# Side-chain swaps in a minibinder against a DUF4351 protein

The target is a DUF4351 domain-containing protein from a Deltaproteobacteria bacterium.

Target sequence: MSLNLKDWQPESEFLRALDARQEAAIEARGYERAFERAFERGFKLGLVQGVQLVVLQMLDQRFGPLPAKVAKRIDRATFAELNIWSARLLDAKTLAEVFQSASRAKSSAK

Starting binder: MSYEELLRIFKPALDFALRYYGPEYAFALIAFFQNLVESSSVFSEDEKREFAEKAKEYSRRIRELVEEALQ

Computed backbone of the complex, before any changes:
Amino acid sequence: MSLNLKDWQPESEFLRALDARQEAAIEARGYERAFERAFERGFKLGLVQGVQLVVLQMLDQRFGPLPAKVAKRIDRATFAELNIWSARLLDAKTLAEVFQSASRAKSSAK
Amino acid sequence: MSYEELLRIFKPALDFALRYYGPEYAFALIAFFQNLVESSSVFSEDEKREFAEKAKEYSRRIRELVEEALQ
């Protein structure tokens, strides 16, 4: 599927969702700036969770059903780890190669 | 993983982010994929250039829609 913004029609769907959320906040007594700060924190956490799901989907596509241990590893991963592993999974030959330490100061500079 | 396989994951994820989470999440997702594609050795220079151009276009269009909605 091509993401052609004109064919996607983002204005009608995106703006309605944004407007509905803003109206709900106003009707719920005009949420404070504390709500906005909590939303920003939740957004950052949601990005990590979203990337976790993307990485799991890519791993499953390449290597088939994943051991529960791998799913738990991804579930607790930091964003930095997810970046490293996603780059490796594109051309790794095995699932183990995705998670091997590649560049650590006490090992040889690889 | 092929470029086409990557796009089959990226495009639905971006569409979902825009529909249900908002523009900041969508921008962050674009940035994640752009870095992944650009740092990769498995995609051709033409594929990297194509993705970079698409990422710029998506980001620009999302910003324009947000700006219109705020007027």
């Amino acid at each position: 599927m091509s993401l052609n913004l004109k064919d996607w029609q983002p204005e009608s769907e995106f703006l309605r969702a944004l407007d509905a959320r803003q109206e709900a906040a106003i009707e719920a007594r005009g949420y404070e700036r504390a709500f906005e700060r909590a939303f920003e924190r939740g957004f950052k956490l949601g990005l990590v969770q979203g990337v976790q799901l993307v990485v799991l989907q890519m791993l499953d596509q390449r290597f088939g059903p994943l051991p529960a241990k791998v799913a738990k590893r991804i579930d607790r991963a930091t964003f930095a780890e997810l970046n490293i592993w996603s780059a490796r999974l594109l051309d790794a030959k095995t699932l183990a190669e995705v998670f091997q330490s590649a560049s650590r100061a006490k090992s040889s500079a690889k | 993983m092929s470029y086409e396989e990557l796009l089959r994951i990226f495009k639905p994820a971006l569409d979902f982010a825009l529909r249900y989470y908002g523009p900041e999440y969508a921008f962050a997702l674009i940035a994640f994929f752009q870095n992944l594609v650009e740092s990769s050795s498995v995609f051709s220079e033409d594929e990297k250039r194509e993705f970079a151009e698409k990422a710029k276009e998506y980001s620009r269009r999302i910003r324009e829609l947000v700006e219109e909605a705020l007027q």

Nothing here is measured in a laboratory: every structure and outcome is a computed prediction.

## Trial 1

The starting binder, the first working design, has no reliable placement on the target. Lys54→Thr changes its third helix. The swap is expected to leave the complex essentially unchanged. Thr54 makes no lasting target contact and is not kept.

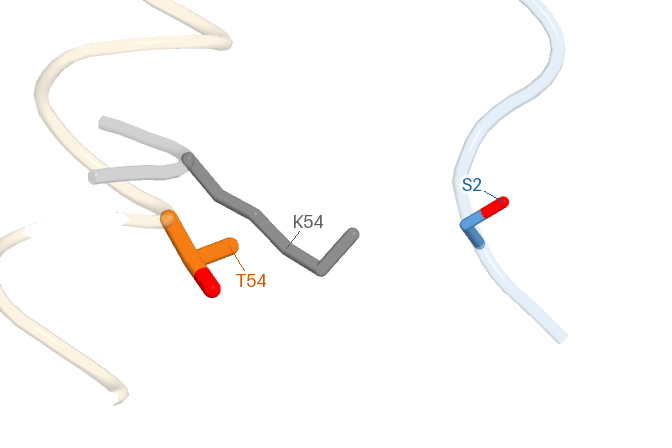
Binder Lys54→Thr with target Ser2, showing the old side chain in gray, the new in orange and the target in blue. These views use one predicted model apiece and draw its polar contacts as dashes; only those that persist from model to model count as bonds in the text.

## Trial 2

Tyr21→His alters the first helix and Phe32→Trp the second; neither old residue has defined contacts. Carrying both, the modelled complex appears far more stable, and this becomes the working design. Trp32 lies against target Val51, Val54, Phe79 and Ser86 and hydrogen-bonds to Asn83, while His21 grazes Gly46 and Gln49. The indole, a broad ring with a hydrogen-bond donor, plausibly anchors the binder, though neither swap is tested alone.

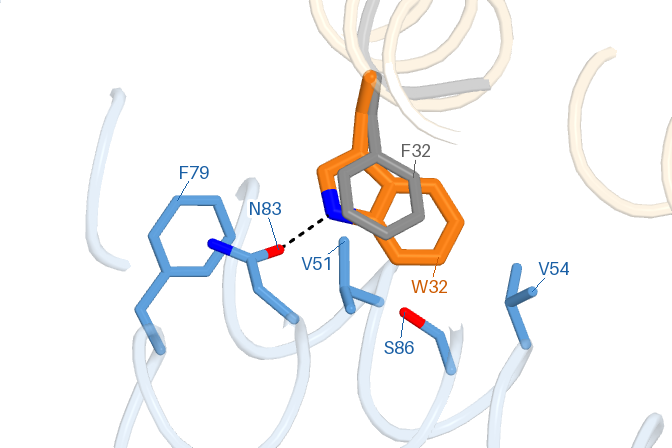
Binder Phe32→Trp with target Val51, Val54, Phe79, Asn83 and Ser86.

## Trial 3

Glu5→Asp shortens a first-helix residue that brushes target Gln61, and Trp32→Tyr replaces the indole. The pair is predicted to weaken binding sharply and is dropped. The binder loses its defined placement. Tyrosine may be unable to match tryptophan's coverage and hydrogen-bond geometry, but Asp5 could also contribute.

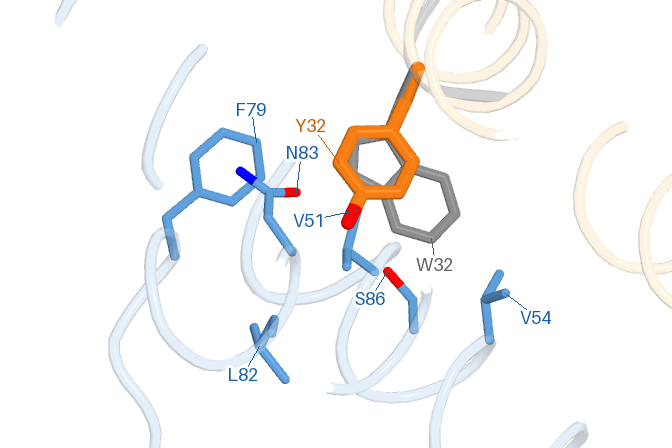
Binder Trp32→Tyr with target Val51, Val54, Phe79, Leu82, Asn83 and Ser86.

## Trial 4

Met1→Asp and Ser40→Ile change two loop residues. Met1 rests on target Met58, Arg62 and Leu90, with a backbone hydrogen bond to Leu90, which Ser40 only skims. The swaps are expected to weaken the complex greatly and are discarded. No dependable arrangement emerges. A short carboxylate probably substitutes poorly for methionine's nonpolar reach, even beside an arginine.

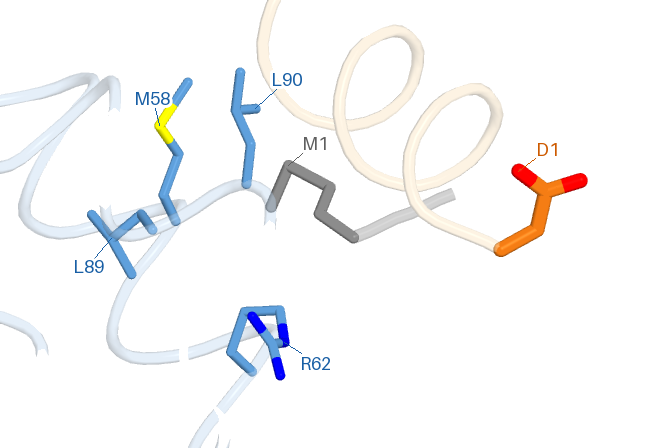
Binder Met1→Asp with target Met58, Arg62, Leu89 and Leu90.

## Trial 5

Glu24→Leu replaces a second-helix residue lying against target Phe39 and Phe43, while Leu70→Arg changes a third-helix residue with no regular target contact. With both, the modelled complex appears less stable, so the working design stands. The binder shifts, and Leu24 adds target Phe14 and Leu18 to its partners; Arg70 gains none. These contacts do not explain the loss.

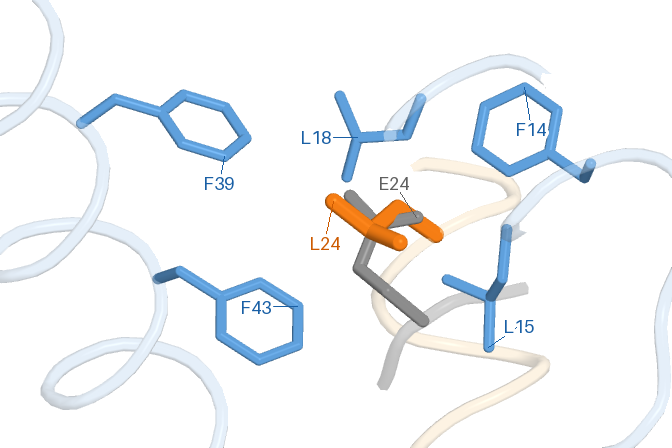
Binder Glu24→Leu with target Phe14, Leu15, Leu18, Phe39 and Phe43.

## Trial 6

Phe43→Leu shrinks a binder loop residue that leans on target Leu90. The swap is predicted to weaken binding and is not kept. The binder moves and its Ser41 hydrogen-bonds to target Asp91, but Leu43 has no persistent partner. The ring seems to supply reach that leucine lacks.

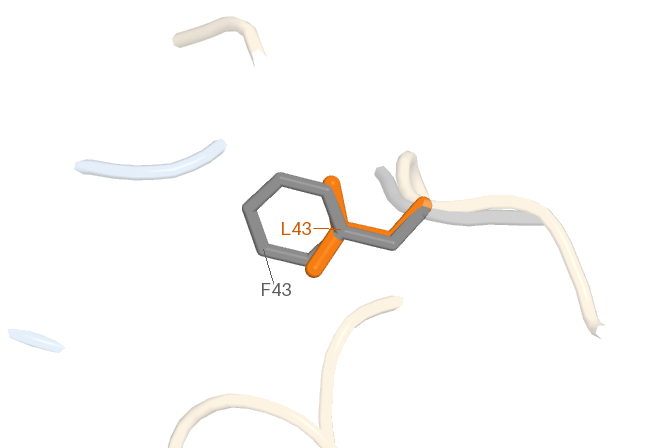
Binder Phe43→Leu, with no target residue near enough to draw.

## Trial 7

Met1→Ala trims the terminal side chain resting on target Met58, Arg62 and Leu90. This is expected to weaken the complex severely and is rejected. The binder's position becomes uncertain. Alanine can still form a backbone hydrogen bond, so this result, like that with aspartate, suggests that the long nonpolar side chain matters.

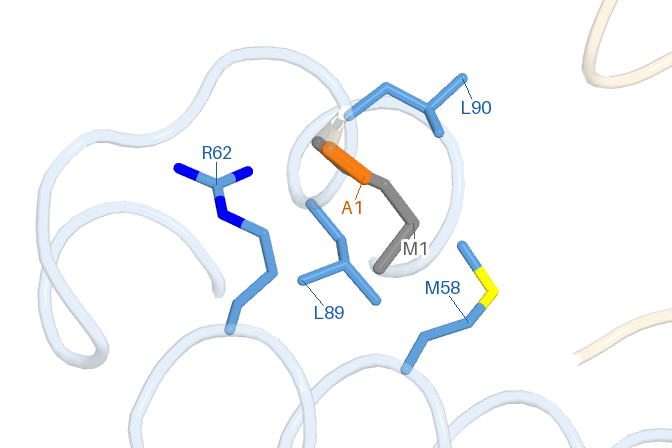
Binder Met1→Ala with target Met58, Arg62, Leu89 and Leu90.

## Trial 8

Phe33→Met replaces a second-helix ring that presses on target Val54. Carrying it, the modelled complex appears more stable, and this becomes the working design. Met33 only brushes Val54, but the binder resettles, bringing its Leu6 onto target Met58 and its Leu29 onto target Val51. A flexible side chain may let its neighbors sit closer.

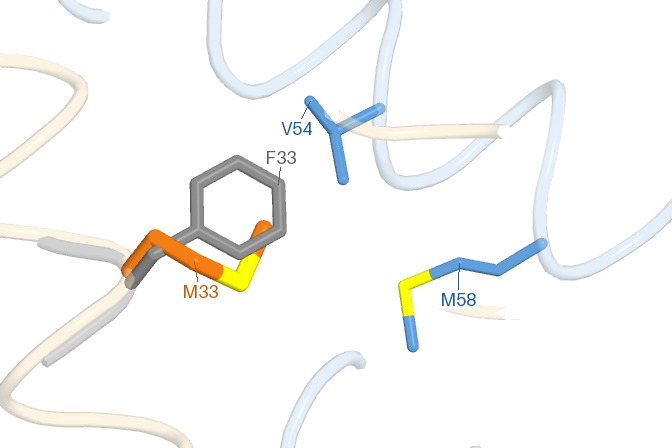
Binder Phe33→Met with target Val54 and Met58.

## Trial 9

Ile9→Asn and Tyr20→Leu alter the first helix. Ile9 nestles among target Val54, Gln57, Met58 and Gln61; Tyr20 has no consistent partner. The pair is predicted to weaken binding greatly and is dropped. Asn9 hydrogen-bonds to Gln61 but loses Val54. As the binder shifts, its Met1 and Glu5 release Gln61 and its Leu6 leaves Met58. The new polar bond probably cannot repay the lost packing.

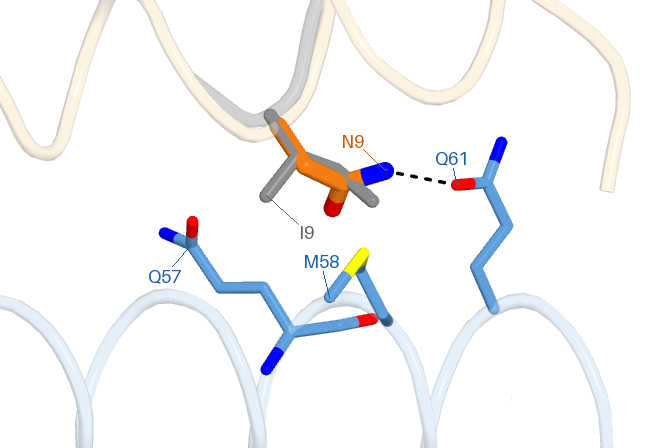
Binder Ile9→Asn with target Gln57, Met58 and Gln61.

## Trial 10

Glu5→Tyr replaces a residue hydrogen-bonded to target Gln61, and Leu36→Pro a second-helix residue seated on target Ser86, Ala87 and Leu90. The swaps are expected to weaken the complex drastically and are discarded. No clear binding arrangement remains. Proline likely disrupts the helix as well as removing leucine's packing, although Tyr5 may share the blame.

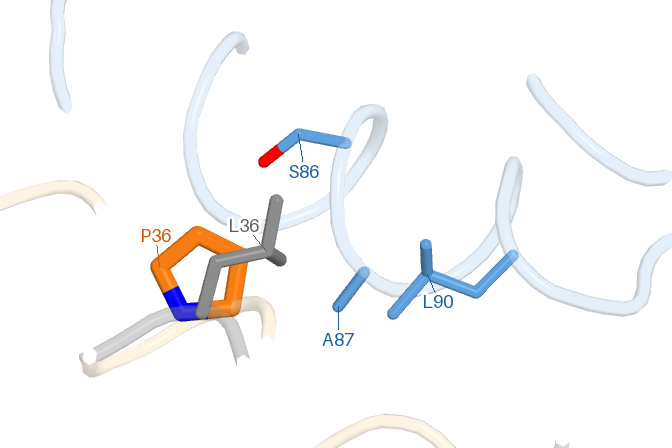
Binder Leu36→Pro with target Ser86, Ala87 and Leu90.

## Trial 11

Leu6→Phe enlarges a first-helix residue touching target Met58, and Tyr20→Met changes one that stays clear of the target. With both, the modelled complex appears less stable, and neither is kept. Phe6 reaches target Leu90 as well as Met58, while Met20 finds no partner. The binder shifts, perhaps to accommodate the ring.

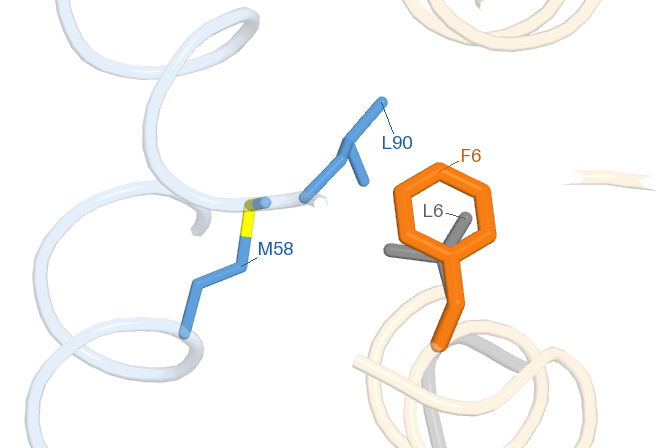
Binder Leu6→Phe with target Met58 and Leu90.

## Trial 12

Phe16→Lys replaces a first-helix ring on target Leu53, and Val42→Lys a loop residue against target Leu90 and Asp91. The pair is predicted to weaken binding and is set aside. Lys16 retains Leu53, while Lys42 forms a salt bridge with Asp91 but loses Leu90. The binder moves, its Tyr25 meeting target Gly42. An exposed ion pair may be worth less than the nonpolar cover it replaces.

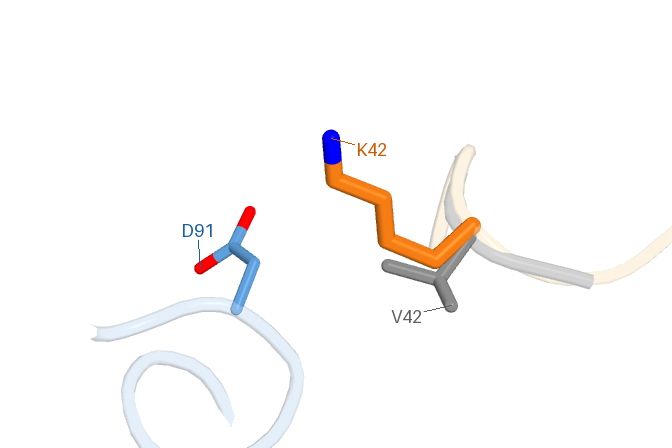
Binder Val42→Lys with target Asp91.

## Trial 13

Ile9→Lys puts a charge among target Val54, Gln57, Met58 and Gln61. The swap is expected to weaken the complex greatly and is rejected. Lys9 keeps only the two glutamines. Binder Ala13 picks up Val54, but binder Leu6 loses Met58. Together with the asparagine result, this suggests that the site needs a nonpolar occupant.

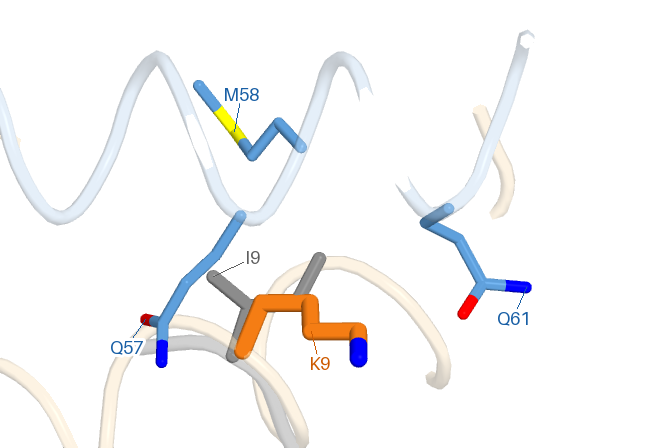
Binder Ile9→Lys with target Gln57, Met58 and Gln61.

## Trial 14

Leu36→Arg replaces the side chain covering target Ser86, Ala87 and Leu90. Carrying it, the modelled complex appears far less stable, so the working design stays. Arg36 hydrogen-bonds to target Asn83 but abandons all three former partners, and binder Leu6 slips off target Met58. This patch apparently prefers hydrophobic cover to a long, charged side chain.

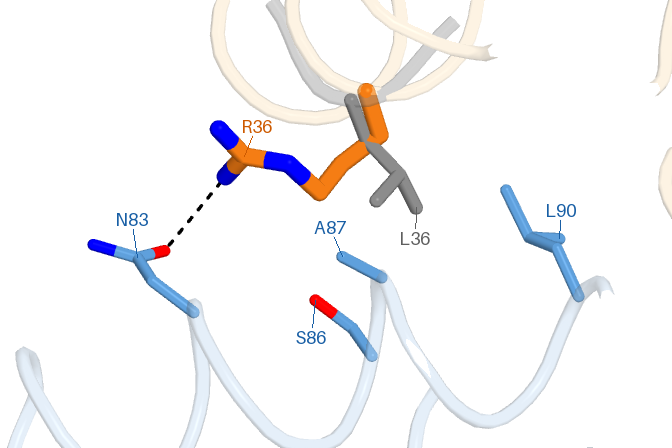
Binder Leu36→Arg with target Asn83, Ser86, Ala87 and Leu90.

## Trial 15

Ala13→Leu enlarges a first-helix residue facing target Leu53. The swap is predicted to weaken binding and is dropped. Leu13 adds target Val54, and the shifted binder's Arg19 forms a salt bridge with target Asp7. However, binder Ile9 loses Val54, and binder Glu5 and His21 lose their hydrogen bonds to target Gln61 and Gln49. The extra bulk probably pries the helix out of position.

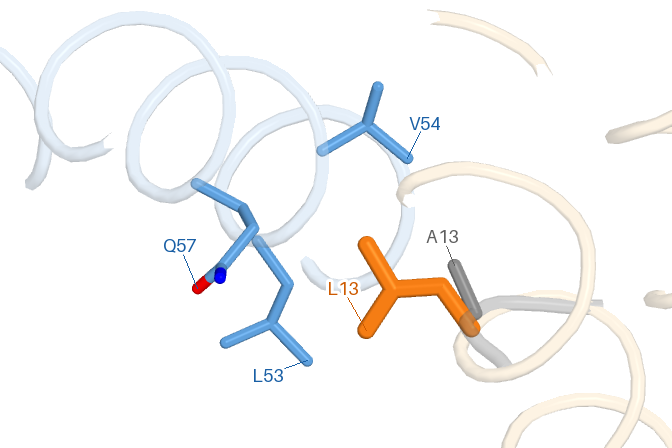
Binder Ala13→Leu with target Leu53, Val54 and Gln57.

## Trial 16

Leu36→Val shortens the residue on target Ser86, Ala87 and Leu90, and Val42→Thr adds a hydroxyl beside target Leu90 and Asp91. The swaps are expected to weaken the complex sharply and are discarded. Thr42 keeps Leu90 and hydrogen-bonds to Asp91, but Val36 merely skims Ser86 and Leu90. The binder moves, and its Ile9 loses target Val54. Valine is probably too short here, though its effect is not isolated.

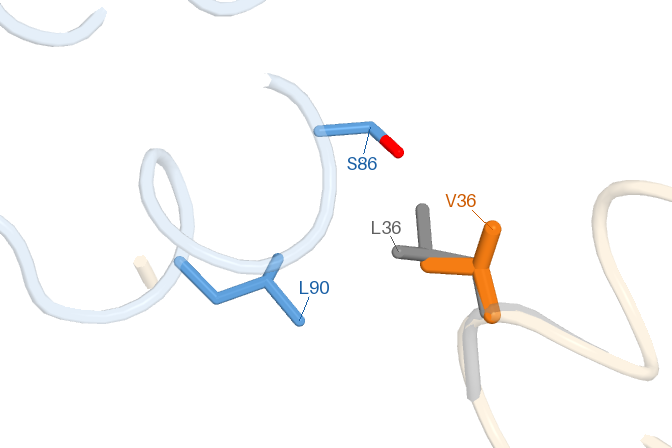
Binder Leu36→Val with target Ser86 and Leu90.

## Trial 17

Leu6→His and Phe16→Leu replace first-helix residues resting on target Met58 and Leu53, respectively. With both, the modelled complex appears much less stable, and neither is kept. Leu16 hardly reaches Leu53. In the shifted complex, binder Phe10 gains target Val54 and His6 extends to target Leu90, while binder Met1 loses both its packing and its hydrogen bond with Leu90. A ring at position 6 may crowd the terminus.

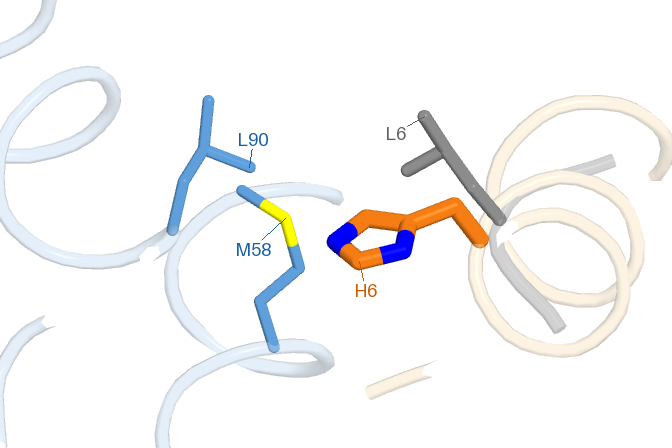
Binder Leu6→His with target Met58 and Leu90.

## Trial 18

Leu6→Phe enlarges the residue on target Met58, and Ile9→Leu moves the branch point of the one among target Val54, Gln57, Met58 and Gln61. The pair is predicted to weaken binding and is set aside. Phe6 again reaches target Leu90, but Leu9 holds only Gln57 and Met58. The binder shifts, breaking its Glu5 hydrogen bond to Gln61. Isoleucine's shape may matter, although the earlier Phe6 variant also fell short.

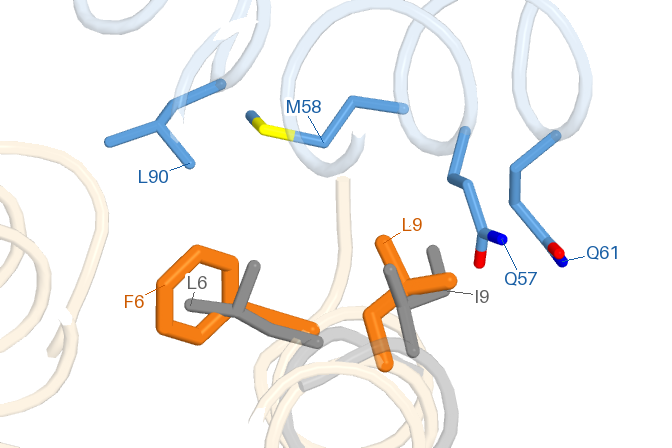
Binder Ile9→Leu and Leu6→Phe with target Gln57, Met58, Gln61 and Leu90.

## Trial 19

Ala17→Thr changes a first-helix residue with no lasting target contact, and Tyr25→Val a second-helix residue lying on target Phe43 and Gly46. The swaps are expected to strengthen the complex greatly, and both join the working design. Val25 keeps those partners and adds target Leu47, while Thr17 grazes target Gly50. Compact side chains may fit the target's glycine-bearing helix more snugly, though the credit cannot be divided.

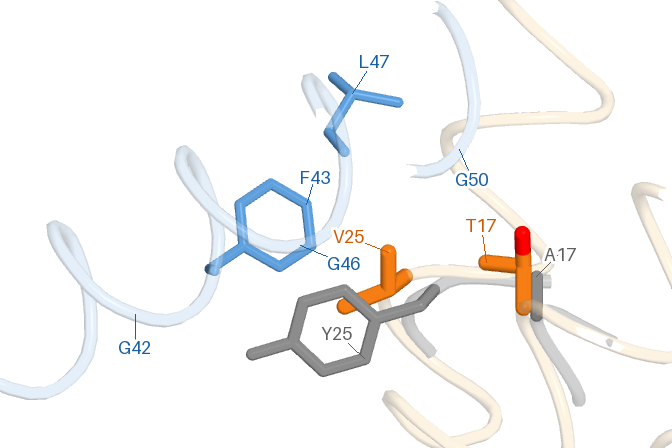
Binder Tyr25→Val and Ala17→Thr with target Gly42, Phe43, Gly46, Leu47 and Gly50.

## What the target wants from a binder

The best design carries Ala17→Thr, Tyr21→His, Tyr25→Val, Phe32→Trp and Phe33→Met. It has a confidently modelled interface and is predicted to bind far better than the start.

Final binder: MSYEELLRIFKPALDFTLRYHGPEVAFALIAWMQNLVESSSVFSEDEKREFAEKAKEYSRRIRELVEEALQ

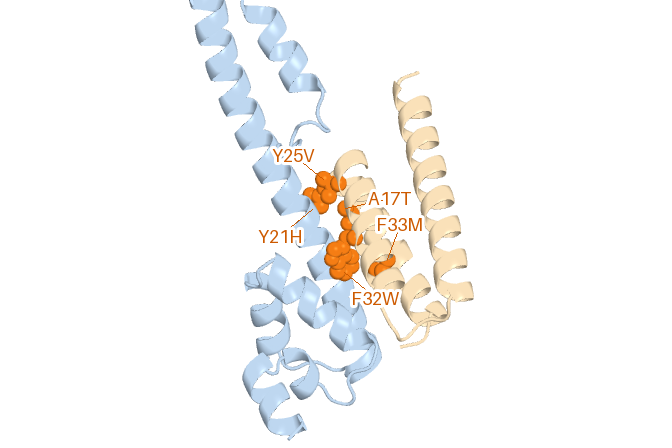
The final complex, with the target pale blue, the binder pale orange and side chains that differ from the start as orange spheres.

The predictions favor closely fitted nonpolar side chains on the binder's first two helices and its loops. Single swaps give the clearest support: a long Met1 over target Met58, Arg62 and Leu90; Ile9 against target Val54 and Met58; Leu36 on target Ser86, Ala87 and Leu90; and the binder's aromatic Phe43 on target Leu90. They also favor a small Ala13 facing target Leu53 and a flexible Met33 beside target Val54.

Paired swaps point less directly to Trp32, which covers target Val51, Val54 and Phe79 while hydrogen-bonding to Asn83, and to compact Val25 and Thr17 near target Gly46 and Gly50. They likewise support keeping the binder's Leu6, Phe16 and Val42. Binder Glu5 and His21 add hydrogen bonds to target Gln61 and Gln49.

The predictions argue against polar or charged residues at binder positions 9 and 36, shortening at 1 or 36, and extra bulk at 6 or 13. Here, an added hydrogen bond or salt bridge does not appear to compensate for disturbed hydrophobic packing.